Designing an antibody Fv against an Asp23/Gls24 family protein

The target was an Asp23/Gls24 family envelope stress response protein from Nocardiopsis, or possibly one domain of it. Its site consisted mainly of strands and loops, mixing charged side chains with hydrophobic ones. All structures and binding outcomes here were computed, and none was measured in a laboratory.

Target sequence: MNPSRGSSEADASRPDGGAGSADASTGAEEGHRRERTAREIADRVRGLSDVADLSAGAFRTITTFTPGDRIEGVAVREDDVAIGVVLRCGRPIPEVAAEIRALVAPMAPGRRVDVSVEDVVADVPDRA

Starting Fv, with heavy and light variable domains: VH: EVQLVESGGGLIQPGGSLRLSCAASGFIFSIASFSWVRQAPGKGLEWVSVIDSDGNSMYADSVKGRFTISRDNSKNTLYLQMSSLRAEDTAVYYCARELKNRLIYWGQGTMVTVSS VL: DIQMTQSPFTLSASVGDRVTITCRASQSIGNYLNWYQQKPGKAPKLLIYAASSLYSGVPSRFSGSESGTDFTLTISSLQPEDFATYYCQQTDSNPPTFGQGTKVEIK

Co-folded model of the target and the binder:
């Protein structure tokens, strides 16, 4: 039954433990680096004129947790960066998503960039 | 304009099955997430289920294993398949458009009555 | 599951009164709290999101605030059309849970 797949997602950050053998200082430095990367990505993506807002998704999995806060709409993982956005109506979704991927790729080298479009909101209609 | 219209409610005996539909218009259905929320007569709101654009779903414990949320993007329609119905499932069932974990658009609801 | 406890369950107030409804979370939920209004026989409508942000088209007499795990919806000057039941909802953790509701009666 598929409900358990959807209900098992707690926090979107990279889980600790399991196969890793890194010492505590190495893990802490990587966590800080991912936090800085996520914040920078969020700021750059939020600044695009086609982007109305960021979104963590329906299951809040597109999130980077920080001490005392969280960065919604960006998850920096081992092999990918996930970005959730609300777009302004106007341009084709695939075109804007490709631009977001291109903007973000150099900020997270070695990771693929996944863009999730969560909604498209209307602009002022009298301009059409 | 955004519209969500539920249908398929009615009177059913305990143990029965029923499928609710929610027809949507006025937004891009295929990227949207949706929830079902129910309200027993004279009672408060209870979240039932959510489905995202990829078809991943989650359920309240009270309905897990008995209800299935699904979507048909070609028909702009959300479904709730209910089985093994119980008297405590009696409620008005709302479909709602979810955005950033907010229920920003709601249908008018459809009544489900489970009674012997 | 995160329990949301609303108070009072019912209140009566006169037009023009300042009305305060509270909602307490059983654990820290940040600002991930929504408020909804439901009039009799109608579907709920979103009023407030992120604890204090006013949803589009909602009159400015509505406001939300937070202190720790306590959240407050305030109606600064109650109007006849504000007769309704108000629900809080946390969205910090799944499952998203609602408070029990507060019915506001206008006298």
């Amino acid at each position: 039954m598929n409900p358990s797949r959807g209900s098992s997602e707690a926090d979107a950050s990279r889980p600790d433990g399991g196969a890793g053998s890194a010492d505590a200082s190495t893990g802490a430095e990587e966590g800080h680096r991912r936090e800085r990367t996520a914040r920078e990505i969020a700021d750059r993506v939020r600044g695009l004129s086609d982007v109305a807002d960021l979104s963590a998704g329906a299951f809040r999995t597109i999130t980077t947790f920080t001490p005392g806060d969280r960065i919604e709409g960006v998850a920096v993982r081992e092999d990918d960066v996930a970005i959730g956005v609300v777009l302004r109506c106007g341009r084709p979704i695939p075109e804007v998503a490709a631009e977001i991927r291109a903007l973000v790729a150099p900020m997270a080298p070695g990771r693929r960039v996944d863009v999730s479009v969560e909604d498209v909101v209307a602009d002022v209609p009298d301009r059409a | 304009e955004v519209q969500l219209v539920e249908s398929g409610g009615g009177l059913i005996q305990p143990g029965g099955s029923l499928r609710l539909s929610c027809a949507a218009s006025g937004f891009i259905f295929s990227i949207a997430s949706f929830s079902w929320v129910r309200q027993a007569p004279g009672k408060g709101l209870e979240w039932v289920s959510v489905i995202d654009s990829d078809g991943n779903s989650m359920y309240a414990d009270s309905v897990k294993g008995r209800f299935t949320i699904s979507r048909d993007n070609s028909k702009n329609t959300l479904y709730l398949q209910m089985s093994s119905l119980r008297a405590e499932d009696t409620a008005v069932y709302y479909c709602a458009r979810e955005l950033k974990n907010r229920l920003i658009y709601w249908g008018q609801g459809t009544m489900v009555t489970v009674s012997s | 599951d995160i329990q949301m406890t609303q108070s009072p369950f019912t209140l009566s107030a006169s037009v023009g009164d300042r009305v305060t409804i509270t909602c307490r979370a059983s654990q820290s939920i940040g600002n991930y709290l929504n408020w909804y209004q439901q009039k009799p026989g109608k579907a709920p409508k979103l009023l407030i999101y992120a604890a204090s942000s006013l949803y589009s088209g909602v009159p400015s007499r509505f406001s939300g605030s937070e202190s720790g795990t306590d959240f407050t919806l305030t109606i600064s000057s109650l109007q006849p059309e504000d007769f309704a039941t108000y629900y809080c909802q946390q969205t910090d953790s799944n499952p998203p849970t609602f408070g029990q509701g507060t019915k506001v009666e206008i006298k």

Numbering runs sequentially along each chain and follows no antibody convention.

At the start, heavy-chain Ile28 and Ile31 lay against target Val120, while the second heavy-chain loop gathered around target Phe59. Heavy-chain Arg97 and Lys100 formed salt bridges with target Asp119 and Asp53, respectively. The light chain met target Arg60, Arg70 and Glu72.

The first candidate carried heavy-chain M58E, and its predicted affinity exceeded that of the starting design. The binder shifted, but glutamate rested against target Phe59 as methionine had, so the contacts did not explain the gain. The edit was kept.

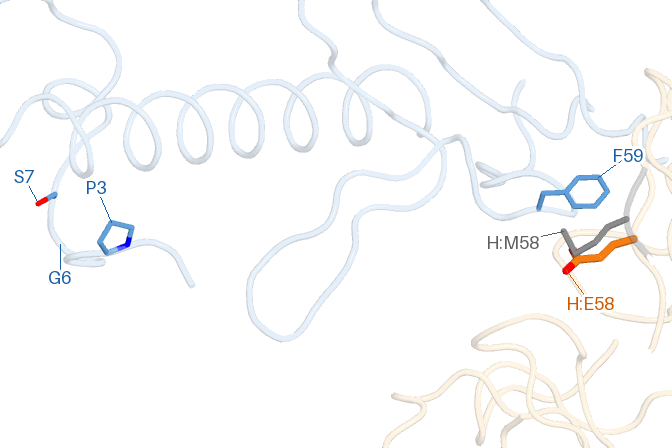
Heavy-chain M58E near target Phe59, with the old side chain gray, the new one orange and target residues blue. Only one of the repeated predictions is pictured each time, with dashes for its possible hydrogen bonds; the text goes by what most predictions agree on, which may be fewer bonds.

Next came heavy-chain I31T and N56D, under which predicted binding improved. Thr31 retained isoleucine's contacts with target Asp119 and Val120 and added a hydrogen bond to the Val120 backbone. Asp56, like asparagine, lay against target Phe59. The pose moved, and heavy-chain Lys100 gained a salt bridge to target Glu72. The new polar contacts may have helped, but neither edit could be credited alone. Both were carried forward.

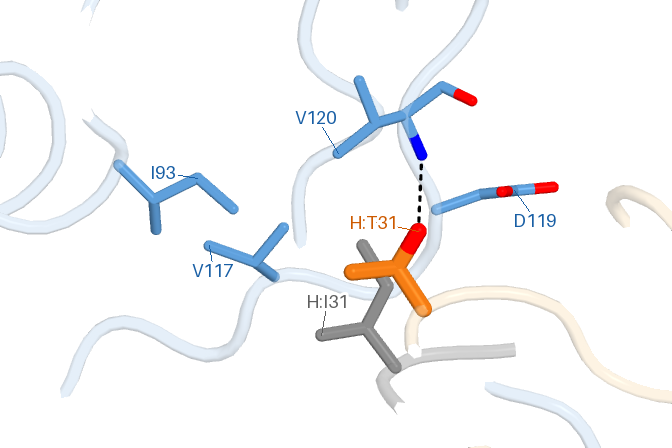
Heavy-chain I31T with target Ile93, Val117, Asp119 and Val120.

Heavy-chain L99F with light-chain T91R was predicted to be strongly affinity-reducing. Leu99 had touched target Val86 and Asp119; phenylalanine kept Val86 but traded Asp119 for Val124, Pro125 and Asp126. Light-chain Arg91 preserved a backbone hydrogen bond to target Arg60. The binder shifted and formed new bonds, but heavy-chain Arg97 and Lys100 lost their hydrogen bonds to the target backbone, and Lys100 its bridge to Glu72. Either larger side chain might have displaced them, and both edits were dropped.

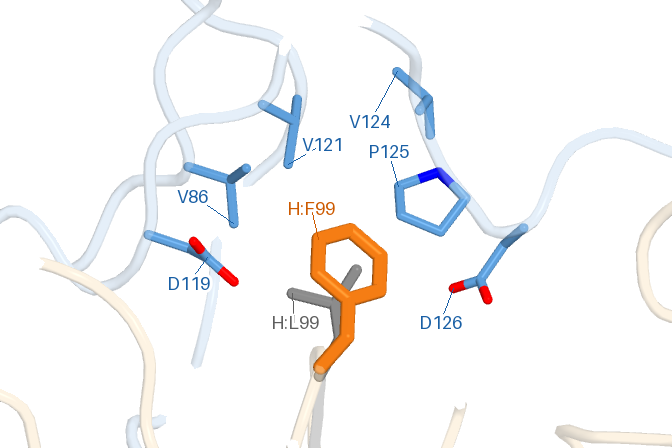
Heavy-chain L99F with target Val86, Asp119, Val124, Pro125 and Asp126.

The predicted affinity conferred by light-chain S93P roughly equaled that of the best design so far. Serine had only grazed target Arg60, and proline made no lasting contact. In a shifted pose, light-chain Asp92 gained a salt bridge to Arg60 while heavy-chain Lys100 lost its bridge to target Glu72, perhaps an even trade. Serine stayed.

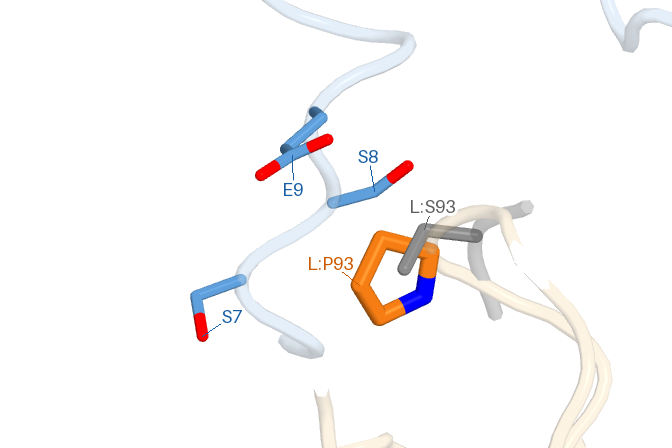
Light-chain S93P near target Ser7, Ser8 and Glu9, with the old binder laid onto the new pose.

Under heavy-chain E98W, modelled binding was severely impaired. Glutamate had brushed target Ala58 and Asp119, and tryptophan merely brushed Arg60 and Asp119. The pose changed, and although other hydrogen bonds formed, heavy-chain Arg97 and Asn101 lost theirs to the backbone of target Val120 and Ala58. The bulky ring probably disturbed its loop neighbors, and the edit was discarded.

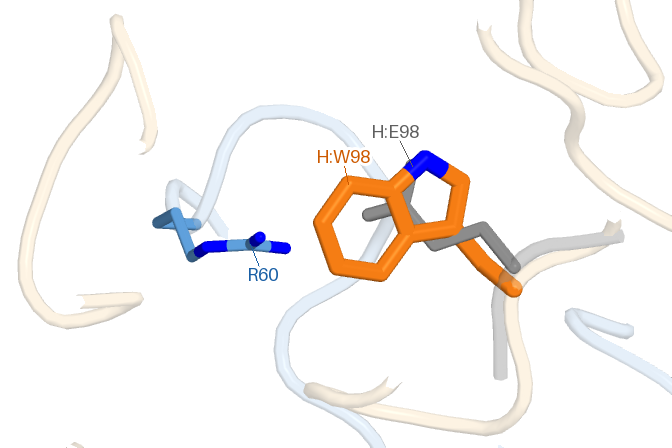
Heavy-chain E98W near target Arg60, with the old binder laid onto the new pose.

Heavy-chain T31Y was computed to be strongly affinity-enhancing. Tyrosine gave up threonine's hydrogen bond to the target Val120 backbone, but still lay against Asp119 and Val120 and also reached Ile93 and Val117. Covering these hydrophobic side chains with an aromatic ring was probably worth more than the lost bond. This candidate became the best design so far.

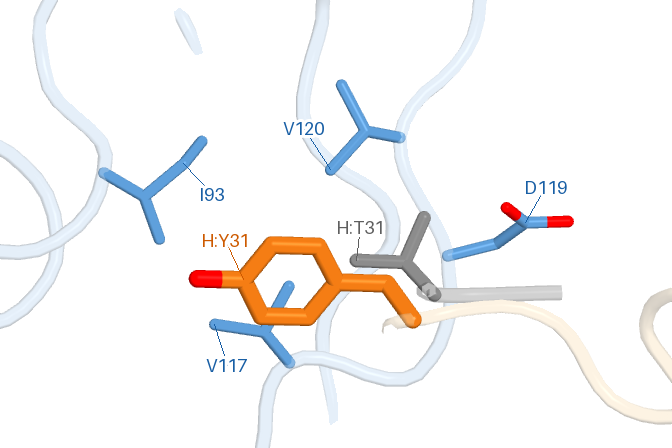
Heavy-chain T31Y with target Ile93, Val117, Asp119 and Val120.

With heavy-chain A32S, predicted affinity about matched that of the best design so far. Alanine had made only glancing contact with target Glu118 and Asp119, whereas serine hydrogen-bonded to Asp119. Such a bond replaces bonds to water, which may explain why it added so little. Alanine was retained.

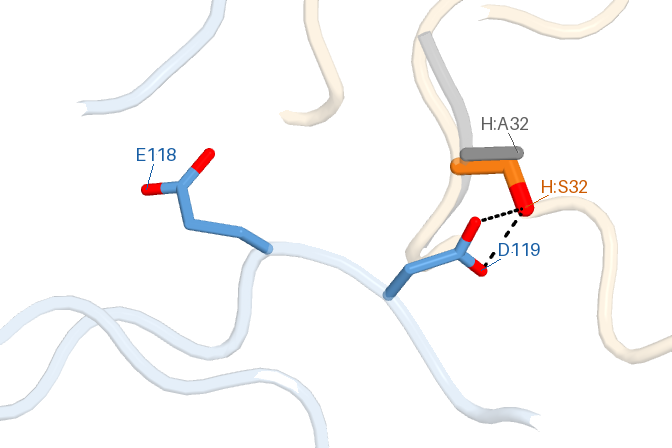
Heavy-chain A32S with target Glu118 and Asp119.

The next candidate combined heavy-chain Y31I and E98D, and predicted binding was greatly impaired. Isoleucine touched target Asp119 and Val120 but lacked tyrosine's reach to Ile93 and Val117. Asp98, shorter than glutamate, lost even its faint target contacts. Heavy-chain Lys100 also let go of target Glu72, and heavy-chain Asn101 of the Ala58 backbone. The result fitted the apparent value of Tyr31, though either edit could have contributed. Neither was kept.

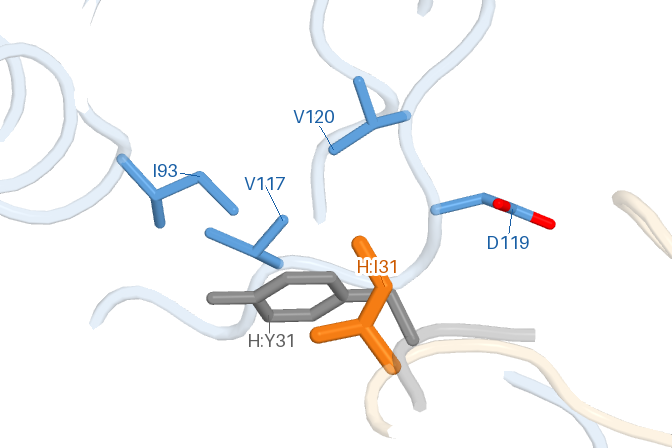
Heavy-chain Y31I with target Ile93, Val117, Asp119 and Val120.

Light-chain S93H came out essentially affinity-neutral in the predictions. Histidine skimmed target Arg60, as serine had, along with Ser4, Arg5 and Gly6, while light-chain Asp92 lost its backbone hydrogen bond to Arg60. As with proline, the position seemed too peripheral to matter much. The edit was not adopted.

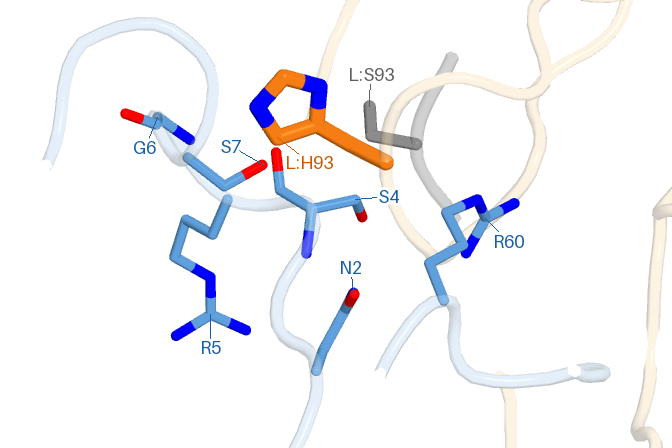
Light-chain S93H with target Ser4, Arg5, Gly6 and Arg60.

Heavy-chain K100Y with light-chain Y32R gave a computed affinity about level with the best design so far. Tyr100 gave up lysine's salt bridges to target Asp53 and Glu72 and its hydrogen bond to the Leu54 backbone, but stayed against Asp53 and Ser55 and reached Val86 and Ala128. Light-chain Arg32 replaced tyrosine's hydrogen bond to target Glu72 with a salt bridge, while putting positive charge beside target Arg70. Gains and losses may have canceled, and the pair was set aside.

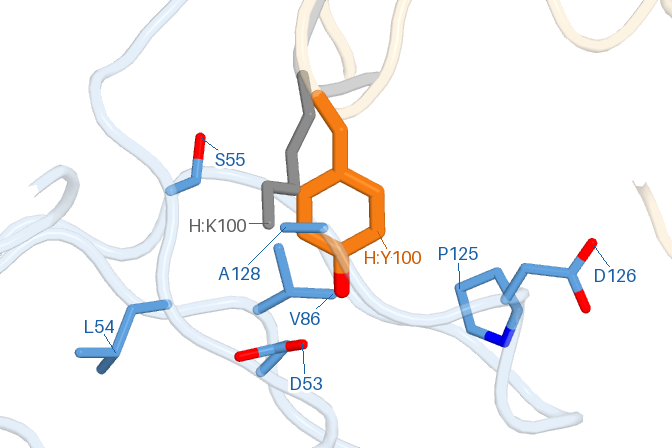
Heavy-chain K100Y with target Asp53, Leu54, Ser55, Val86 and Ala128.

Under heavy-chain A32L and light-chain Y32P, binding was predicted to suffer badly. Leucine pressed against target Asp119, which alanine had scarcely reached, and heavy-chain Tyr31 lost contact with that residue. Proline abandoned the light-chain tyrosine's contacts with target Arg70 and Glu72, and heavy-chain Lys100 also lost Glu72. Crowding by leucine and the missing ring were both plausible causes. Both edits were rejected.

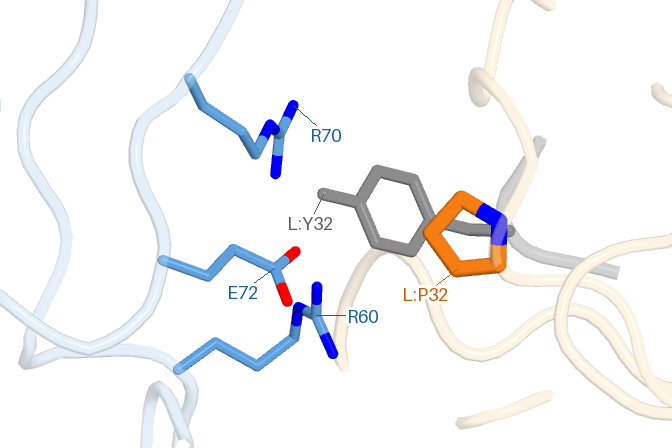
Light-chain Y32P with target Arg60, Arg70 and Glu72.

Heavy-chain N101Q registered as roughly neutral for predicted affinity. Glutamine kept asparagine's hydrogen bond to the target Ala58 backbone, added one to the Gly57 backbone and touched Arg60. Either amide apparently suited this loop, though the contacts did not show why the additions brought no gain. Asparagine remained.

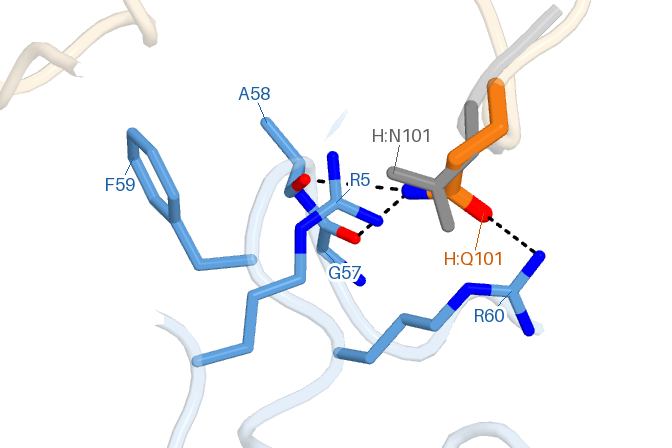
Heavy-chain N101Q with target Gly57, Ala58, Phe59 and Arg60.

The expected affinity with heavy-chain S53D and light-chain N94D was close to that of the best design so far. Heavy-chain Ser53 had grazed target Val117, while its replacement put negative charge near target Glu118. Light-chain Asp94 turned a hydrogen bond with target Arg60 into a salt bridge. Repulsion may have offset attraction, but the edits were not tested separately, and neither was carried forward.

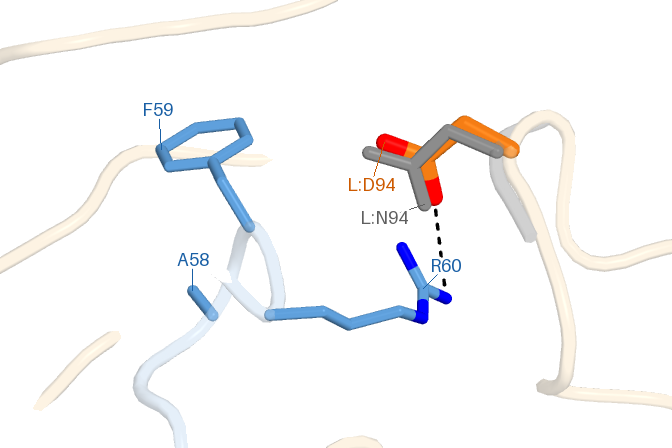
Light-chain N94D with target Ala58, Phe59 and Arg60.

Under heavy-chain R97S, modelled binding was sharply impaired. Arginine had supplied a salt bridge to target Asp119 and a hydrogen bond to the Val120 backbone. Serine, short and uncharged, made no stable contact. This single edit pointed to Arg97 as an anchor, and arginine stayed.

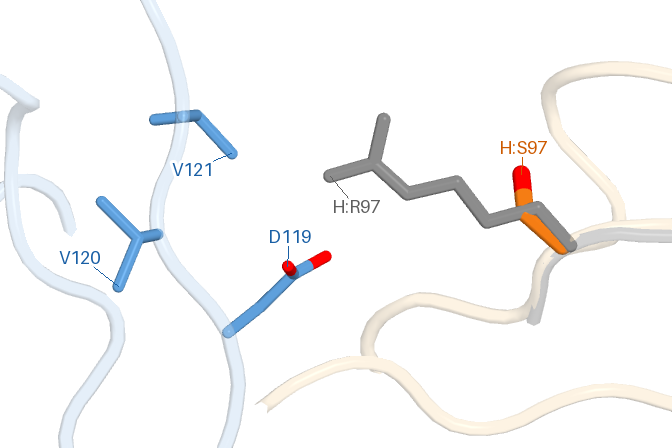
Heavy-chain R97S with target Asp119, Val120 and Val121.

Heavy-chain V50R with K100T was predicted to be heavily affinity-reducing. Arg50 lay against target Phe59 as valine had. Thr100 hydrogen-bonded to target Ser55 but lost lysine's links to Asp53, Glu72 and the Leu54 backbone, and light-chain Asn94 lost its hydrogen bond to target Arg60. Threonine perhaps offered neither lysine's charge nor tyrosine's broad surface, although Arg50 could also have been responsible. The pair was dropped.

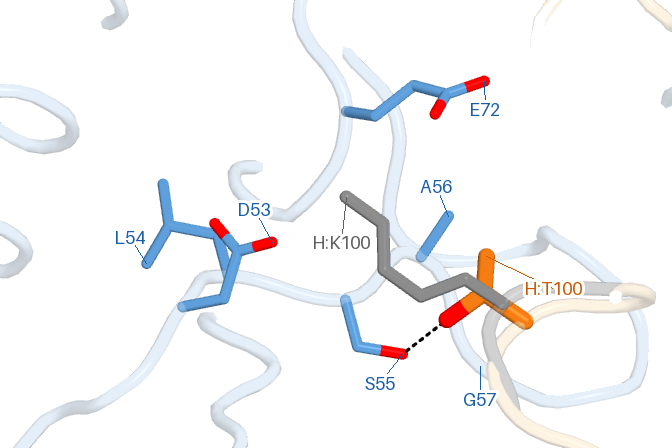
Heavy-chain K100T with target Asp53, Leu54, Ser55 and Glu72.

The overall best was the T31Y candidate, which differed from the start by heavy-chain I31Y, N56D and M58E. It was predicted to bind far better than the starting design, with a confidently modelled interface.

Final sequence: VH: EVQLVESGGGLIQPGGSLRLSCAASGFIFSYASFSWVRQAPGKGLEWVSVIDSDGDSEYADSVKGRFTISRDNSKNTLYLQMSSLRAEDTAVYYCARELKNRLIYWGQGTMVTVSS VL: DIQMTQSPFTLSASVGDRVTITCRASQSIGNYLNWYQQKPGKAPKLLIYAASSLYSGVPSRFSGSESGTDFTLTISSLQPEDFATYYCQQTDSNPPTFGQGTKVEIK

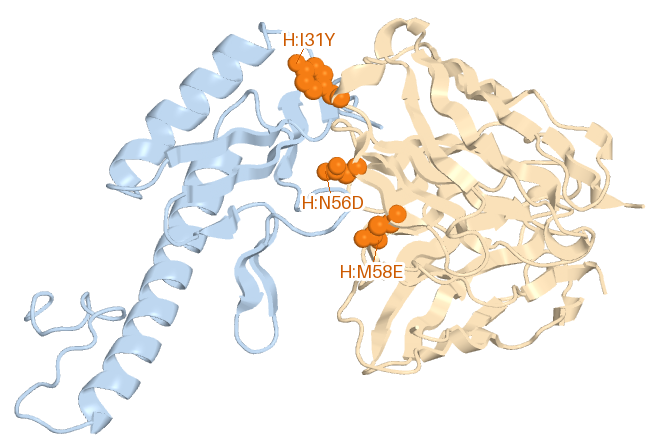
The final complex, with the target pale blue, the binder pale orange and side chains that differ from the start as orange spheres.

The predictions favored, most clearly, tyrosine at heavy-chain 31 to cover target Ile93, Val117 and Val120, and long, positive arginine at heavy-chain 97 to engage target Asp119. Around target Phe59, they favored glutamate at heavy-chain 58 and accepted aspartate at 56. Supporting contacts came from heavy-chain Lys100 at target Asp53 and Glu72, an amide at heavy-chain 101 against the target backbone, and light-chain Tyr32, Asp92 and Asn94 facing target Arg60, Arg70 and Glu72. Light-chain 93 tolerated variety, and extra polar contacts did not reliably help.

The predictions argued against shortening heavy-chain Arg97 to serine or placing tryptophan at heavy-chain 98. On the weaker evidence of paired edits, they also discouraged bulk at heavy-chain 32 and 99, arginine at heavy-chain 50 or light-chain 91, aspartate at heavy-chain 98, threonine at heavy-chain 100 and proline at light-chain 32.